The target was a YCII-related domain-containing protein from Actinomycetes.

Target sequence: MKYLILIQSNPQSLAVWETLTEQQRTDFGLGHLRLTEEMRETGVLVASEGLGDPALATQVSVRDGETITSDGPFAEVKEHLAGFYLIDVADLGEAVAWAAKTPDAAYTRVEVRPVLDMSGWEF

Starting nanobody (numbered sequentially, not by an antibody scheme): EVQLVESGGGLVQTGGSLRLSCTASGSISIFYSIGWYRQVPGTQYELVAGINNGGIITYEDSVKGRFTISRDNAKNTLYLQMNSLKPEDTGMYYCAGFGKFGPFLSWGQGTQVTVSS

Backbone model:
């Protein structure tokens, strides 16, 4: 069964980051590198990506058939995806065990969400 | 996405020197920190040296005074000057960068460093 481990950037996580020493920030990054490799060696890793800062985002909409772009995130949105792990594991309990190993879980929180299984669809 | 490509690895005798290069396909300003990491197969990755977006440099204790990280912003290139090499420095060296949260934004394929006695 596939699960996403969703890592968010928000005012609380940013405040925590500002309290960290540079060594702690480096250890945070190294923790992700090591976790990614452990998932890969165990065979549970489907995909993982870190995302750029939300300020690098481009908003896209279509109005009257025209594509409209705007820089940055919506001002009222406080929760931004910072990265993810997509894993294939036996159950939710195993997914939670992997999510608990993220450096982010130790300082703030992460979200585990099941991926919908579409493999049983009939034509 | 910014791609990172390492070069400059090789075989060198104890006490020798190597200079590693990491060339980025785009601006390295997307990283909070960019640096060098190493692994001997079957062991955990360890930081060798990193430089953050504010210019703060971090070295692993065992390389302090022997290795120097530097960057050339005009060439989007990161360097690792490795002096006084020891057999313990043998491993695969990766150029990698991370943001404030989540998995690494980019990492390269690695370059092998082998230090013979």
């Amino acid at each position: 069964m596939k699960y996403l481990i969703l890592i968010q950037s928000n005012p609380q996580s940013l405040a925590v980051w500002e309290t960290l020493t540079e060594q702690q920030r480096t250890d945070f990054g190294l923790g992700h590198l090591r976790l990614t490799e452990e998932m890969r060696e165990t065979g549970v890793l489907v995909a993982s990506e870190g995302l750029g800062d939300p300020a690098l985002a481009t908003q896209v909409s279509v109005r009257d058939g025209e594509t409209i772009t705007s820089d940055g995130p919506f001002a009222e949105v406080k929760e931004h995806l910072a990265g993810f792990y997509l894993i294939d594991v036996a159950d939710l309990g195993e997914a939670v065990a992997w999510a608990a190993k993220t450096p982010d879980a130790a300082y703030t929180r992460v979200e585990v969400r099941p991926v919908l299984d579409m493999s049983g669809w009939e034509f | 996405e910014v791609q990172l490509v390492e070069s400059g690895g090789g075989l060198v005798q104890t006490g020798g020197s190597l200079r590693l290069s990491c060339t980025a396909s785009g601006s390295i300003s997307i990283f909070y920190s960019i640096g060098w990491y190493r692994q001997v197969p079957g062991t955990q990755y360890e930081l060798v040296a990193g430089i953050n977006n504010g210019g703060i440099i971090t070295y692993e204790d065992s390389v302090k005074g022997r290795f120097t990280i530097s960057r050339d912003n005009a060439k989007n290139t990161l360097y690792l000057q490795m002096n006084s090499l020891k057999p313990e420095d043998t491993g695969m060296y990766y150029c990698a960068g991370f943001g404030k949260f989540g998995p690494f934004l980019s990492w390269g394929q690695g370059t092998q460093v082998t230090v013979s006695s």

All structures and binding effects described here were computed by a prediction model, not measured in a lab.

The first mutant combined N52S in CDR2 with G99S in CDR3, and predicted affinity fell sharply. The binder's N52 had hydrogen-bonded to target E22, while G99 had grazed target W17. Serine may have been too short at one site or too restrictive at the other, but the mutant could not be placed reliably enough to tell.

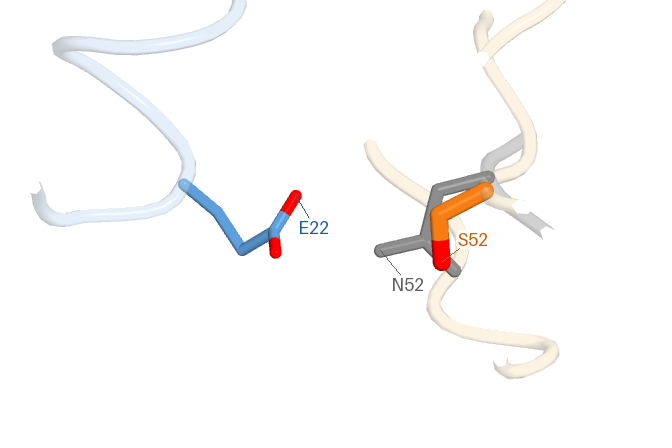
N52S beside target E22, with the old side chain in gray, the new one in orange and the target in blue. The close-ups each come from a single predicted structure, whose polar contacts are dashed; the description keeps to bonds found in a majority of the models.

F101G and F104T, both in CDR3, gave a predicted gain over the start. G101 gave up the ring's packing against target S9, S13, L14, W17 and A82, and T104 kept target L33 but lost G29. Meanwhile, binder P103 reached target I7, so trimming the loop may have let it settle differently. This mutant became the current lead.

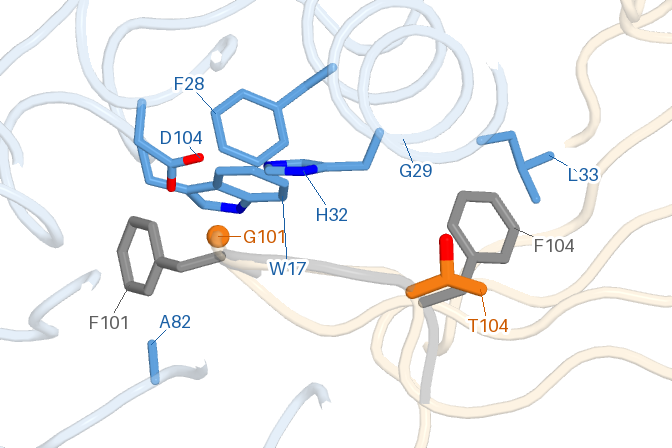
F101G and F104T among target W17, F28, G29, H32, L33, A82 and D104.

Adding N52R and K100V to that lead was predicted to diminish binding greatly. R52 formed salt bridges with target E18 and E22 but sat near the positive R25, and V100 packed against target L14 and W17. The pose shifted, and binder Y32 lost its hydrogen bonds to target E22 and R25, which may have outweighed the new contacts.

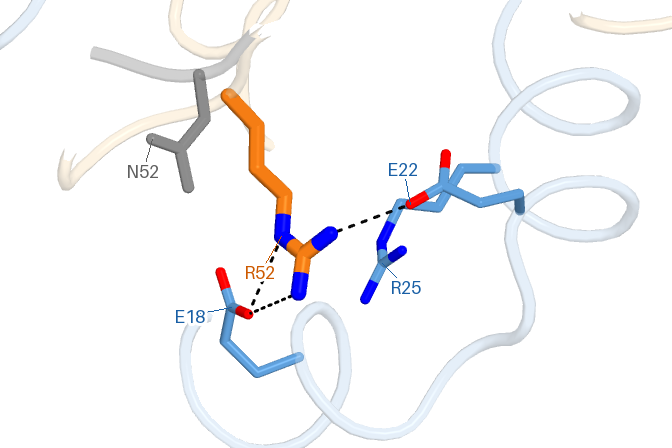
N52R with target E18, E22 and R25, the old binder overlaid on the new pose.

For N52R, F98Q, G102R and T104N together, the predicted effect was strongly negative, and no dependable pose emerged. In the current lead, F98 and T104 rested on target L33, and the G102 backbone hydrogen-bonded to target H32 and D104. Arginine plausibly crowded that close approach, though any of the four mutations could have contributed.

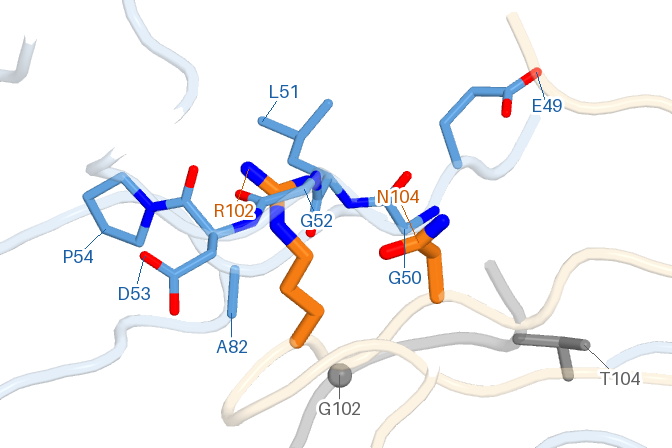
G102R and T104N overlaid on the lead's pose, near target E49 through P54 and A82.

Y32P, N52D, I56V and P103R produced a large predicted loss and left the binding mode uncertain. Proline removed the CDR1 tyrosine that had bonded to target E22 and R25, and aspartate would have put a negative charge beside E22. Binder P103 had nestled against target I7, E49, G50 and G83 to Y85, a site probably too snug for arginine.

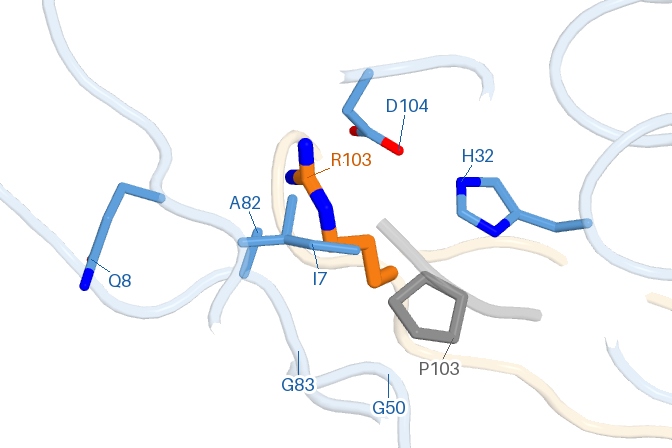
P103R overlaid on the lead's pose, among target I7, Q8, H32, G50, A82, G83 and D104.

The mutant carrying N52R, I56T and K100V was expected to be a much weaker binder. R52 lay near target R25 with no compensating salt bridge, and T56 in CDR2 lost the isoleucine's contact with target E22. Binder Y32 again lost both hydrogen bonds. V100 added packing against target L14, apparently too little to offset this.

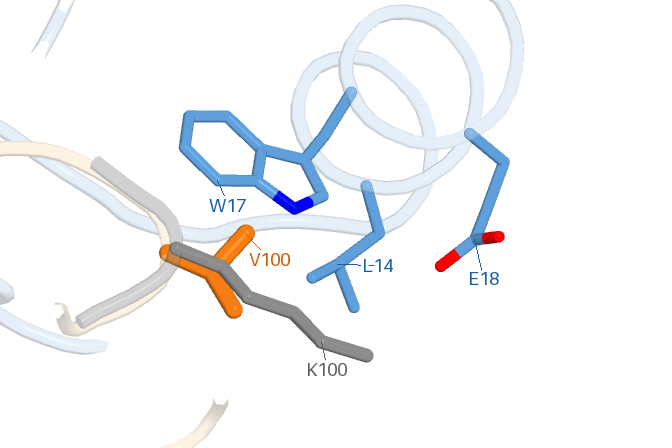
K100V with target L14, W17 and E18.

With F98W and L105I in CDR3, predicted affinity fell, though less steeply. W98 kept target G29 but traded L33 for T26, while I105 touched target G50 and L51 just as leucine had. Losing the hydrophobic contact with L33 was a possible cause, although the two mutations were not tested separately.

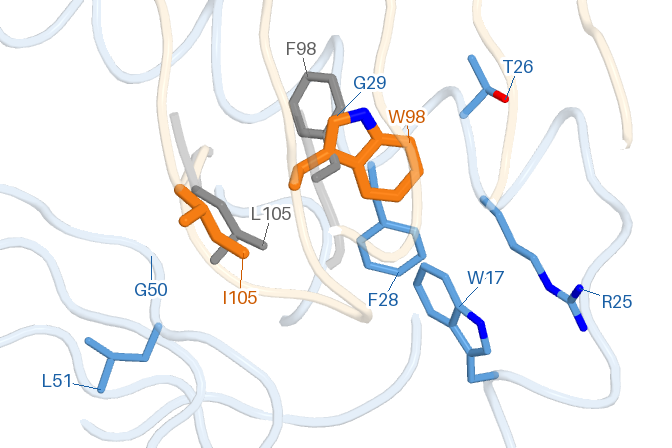
F98W and L105I with target W17, R25, T26, F28, G29, G50 and L51.

Y32D, N52R and K100V had a strongly negative predicted effect. D32 only brushed target W17, where tyrosine had packed against W17, E22 and R25. R52 paired with target E22 and lay along the like-charged R25, which seemingly did not replace what the tyrosine had supplied in this background.

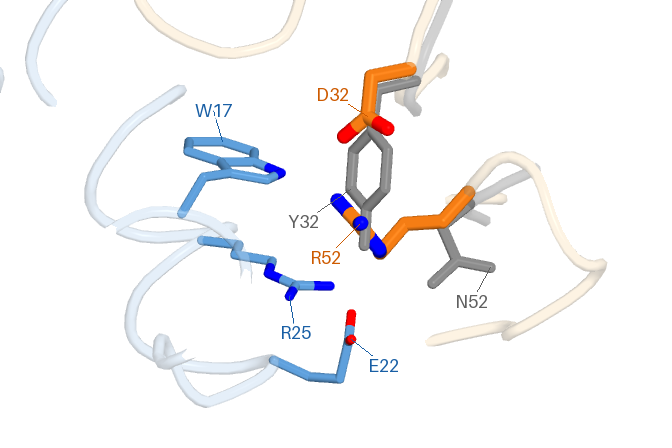
N52R and Y32D with target W17, E22 and R25.

Y32K with G102D was also predicted to diminish binding severely, and the model found no convincing arrangement. Judging from the current lead, lysine would have approached target R25, and aspartate would have sat where the binder's backbone bonded to target H32 and D104. Charge repulsion was conceivable at both sites.

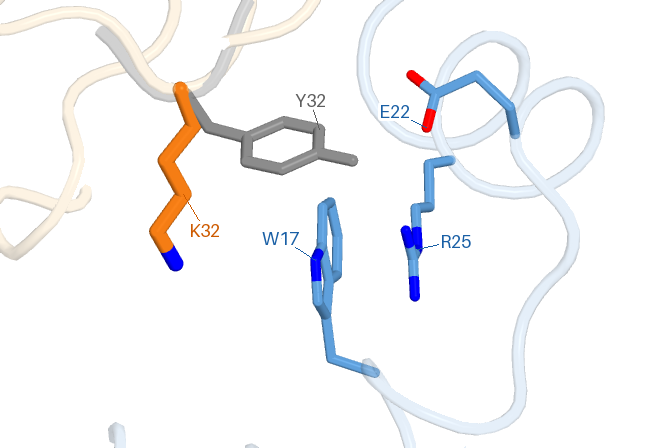
Y32K overlaid on the lead's pose, beside target W17, E22 and R25.

Y32D, N52R and G101F were predicted to boost binding. The restored F101 packed against target S13, L14, W17, F28, D104, Y107 and T108, while binder P103 let go of target I7. D32 again only brushed target W17, and R52 bridged to target E22. The earlier mutant with D32 and R52 differed only in having V100 and G101, so filling this aromatic-rich pocket was a likely benefit, though keeping K100 may also have mattered. The current lead now carried Y32D, N52R and F104T relative to the start.

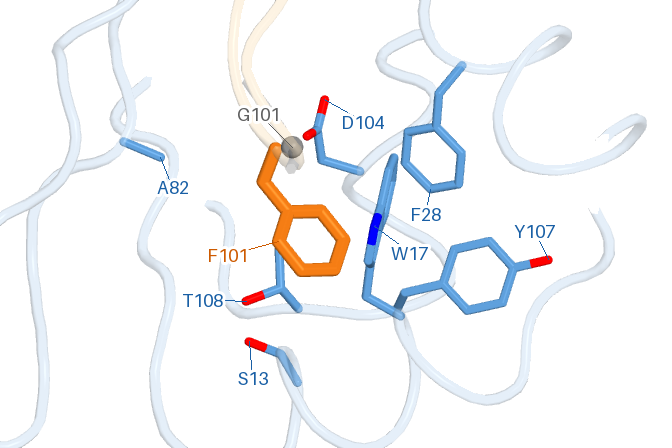
G101F among target S13, W17, F28, A82, D104, Y107 and T108.

Against that lead, I56R, G99A, K100S and T104F brought a large predicted loss. S100 dropped the lysine's salt bridge to target E18, binder F98 lost target L33, and binder F101 lost target L14. Yet F104 packed against target G29, H32 and L33 and made a backbone hydrogen bond to G50, and binder D32 gained a salt bridge to target R25. These mixed changes did not explain so large a drop.

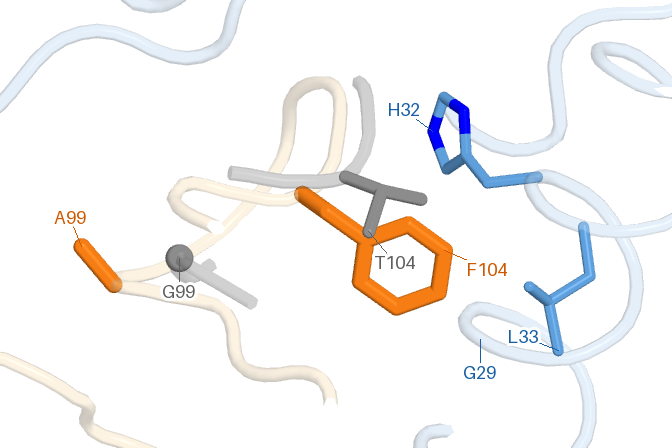
T104F and G99A with target G29, H32 and L33.

Predicted affinity fell steeply with D32Y, S33Y and R52N. The two reversions recovered their hydrogen bonds to target E22, Y32 also bonded to target R25, and Y33 in CDR1 met target T26. However, binder F101 lost target D104, Y107 and T108, suggesting that bulk in CDR1 could alter how CDR3 was seated.

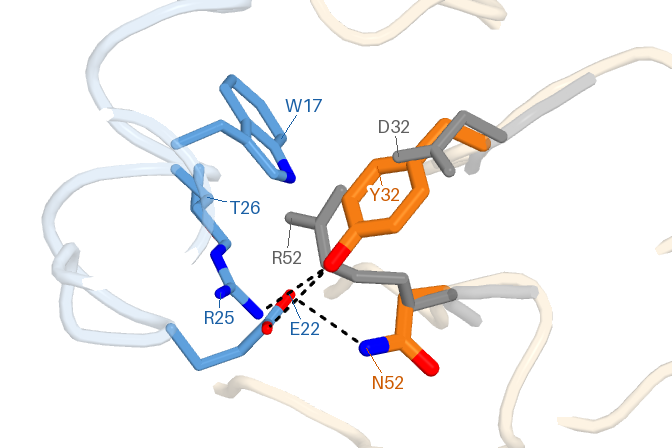
R52N and D32Y with target W17, E22, R25 and T26.

D32Y, K100P, F101G and G102F were expected to make a far weaker binder, and no trustworthy pose was obtained. The mutations removed the lysine that paired with target E18, the ring that filled the pocket beside target W17, and the glycine that approached target H32 and D104. The CDR3 tip probably could not keep its shape.

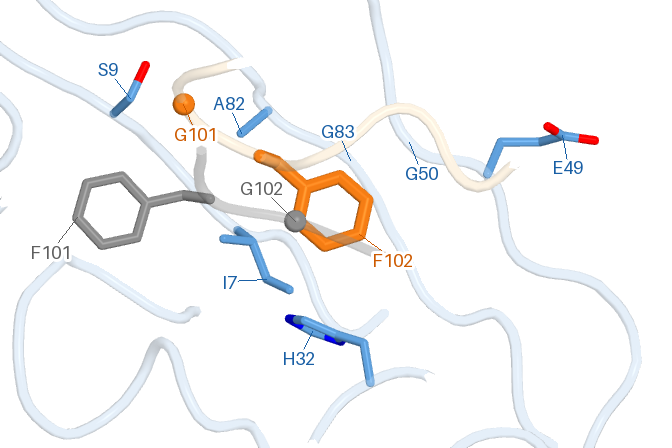
F101G and G102F overlaid on the lead's pose, near target I7, S9, H32, E49, G50, A82 and G83.

For R52Y, K100V, T104G and L105F, the predicted effect was positive. Y52 packed against target E22 and hydrogen-bonded to T26 without placing a positive charge by R25, which now formed a salt bridge with binder D32. V100 stayed on target W17. G104 gave up target L33, and F105 lay against target H32, L33 and T36, where leucine had faced G50 and L51. Glycine may thus have made room for the neighboring ring. Although framework Q44 and Y45 lost their contacts with target R34, this became the current lead, with all four mutations kept.

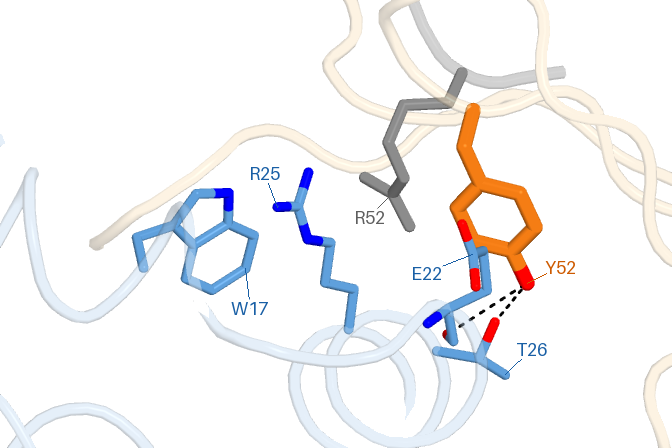
R52Y with target W17, E22, R25 and T26.

V100Y and P103I led to a large predicted loss, with no reliable placement on the target. V100 had touched target W17, and P103 had fitted among target H32, S48, E49, G83 and Y85. Isoleucine may have disrupted a turn set by proline, though the bulkier tyrosine could have shared the blame.

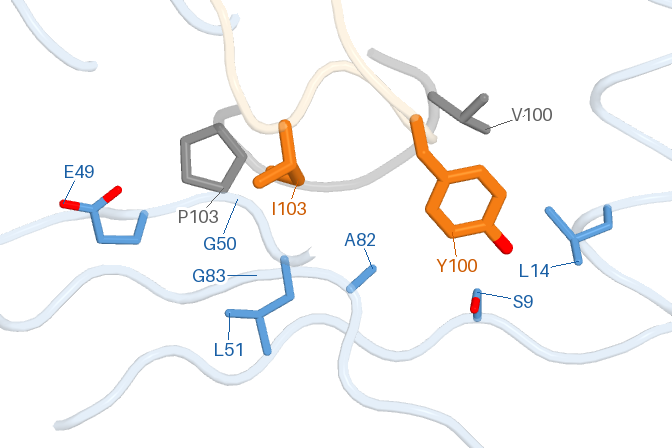
P103I and V100Y overlaid on the lead's pose, near target S9, L14, E49, G50, L51, A82 and G83.

G99E with G104A was predicted to diminish binding markedly. E99 found no steady partner, whereas A104 packed against target G50, which glycine had only skimmed. Binder P103 gained a backbone hydrogen bond to that G50 but left target H32, and binder F98 left target L30. Adding side chains may have nudged the loop away from the target helix.

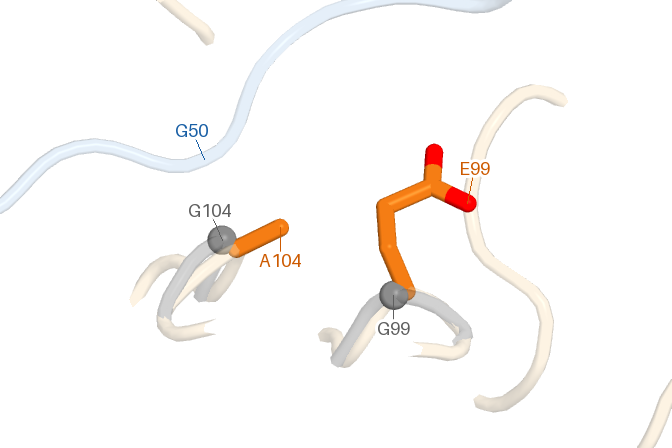
G104A and G99E with target G50.

With D32N, Y52W, G99S and G102I, predicted affinity fell far below the current lead's, and the pose was unresolved. Asparagine removed the charge that paired with target R25, and tryptophan replaced the tyrosine that bonded to target T26. Substituting two glycines probably also strained CDR3, but the individual effects could not be separated.

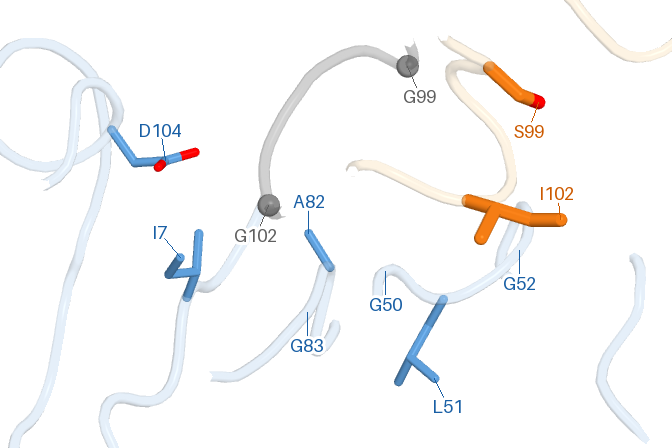
G102I and G99S overlaid on the lead's pose, near target I7, G50, L51, G52, A82, G83 and D104.

The best design overall was therefore the one reached through R52Y, K100V, T104G and L105F. It differed from the start by Y32D, N52Y, K100V, F104G and L105F, had a confidently modelled interface, and was expected to be a much stronger binder.

Final sequence: EVQLVESGGGLVQTGGSLRLSCTASGSISIFDSIGWYRQVPGTQYELVAGIYNGGIITYEDSVKGRFTISRDNAKNTLYLQMNSLKPEDTGMYYCAGFGVFGPGFSWGQGTQVTVSS

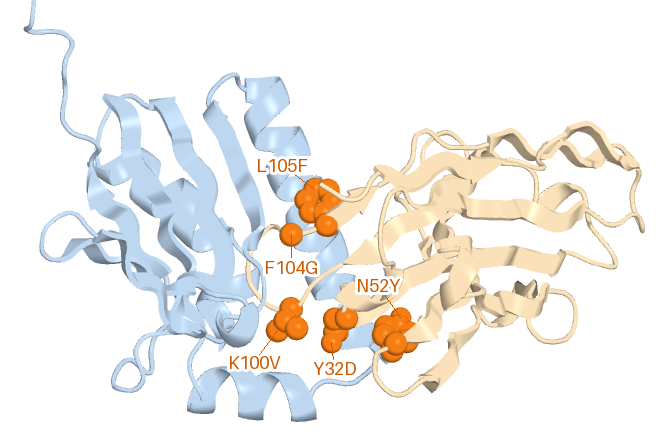
The whole final complex, with the target in pale blue, the binder in pale orange and side chains that differ from the start as orange spheres.

For this target, the predictions favored a hydrophobic CDR3 built around a compact turn. Binder F101 filled the pocket lined by target L14, W17, F28 and Y107, although glycine was tolerated there in one background. Binder G102 offered its backbone to target H32 and D104, and P103 fitted against the target's strands. Binder F98 and F105, with a small residue at 104, covered the target helix from G29 to T36 alongside framework Y37, Y45 and W107. Near target E22, R25 and T26, the preferred pairing was an acidic residue at binder position 32 and a neutral, hydrogen-bonding aromatic at 52.

The predictions argued against replacing binder G99, G102 or P103, since every mutant that did so fared far worse, though always with other mutations present. Tryptophan at 98 and tyrosine at 33 also looked unpromising, on one mutant each. D32, R52 and V100 appeared in both predicted gains and predicted losses, so they were best judged together with their neighbors.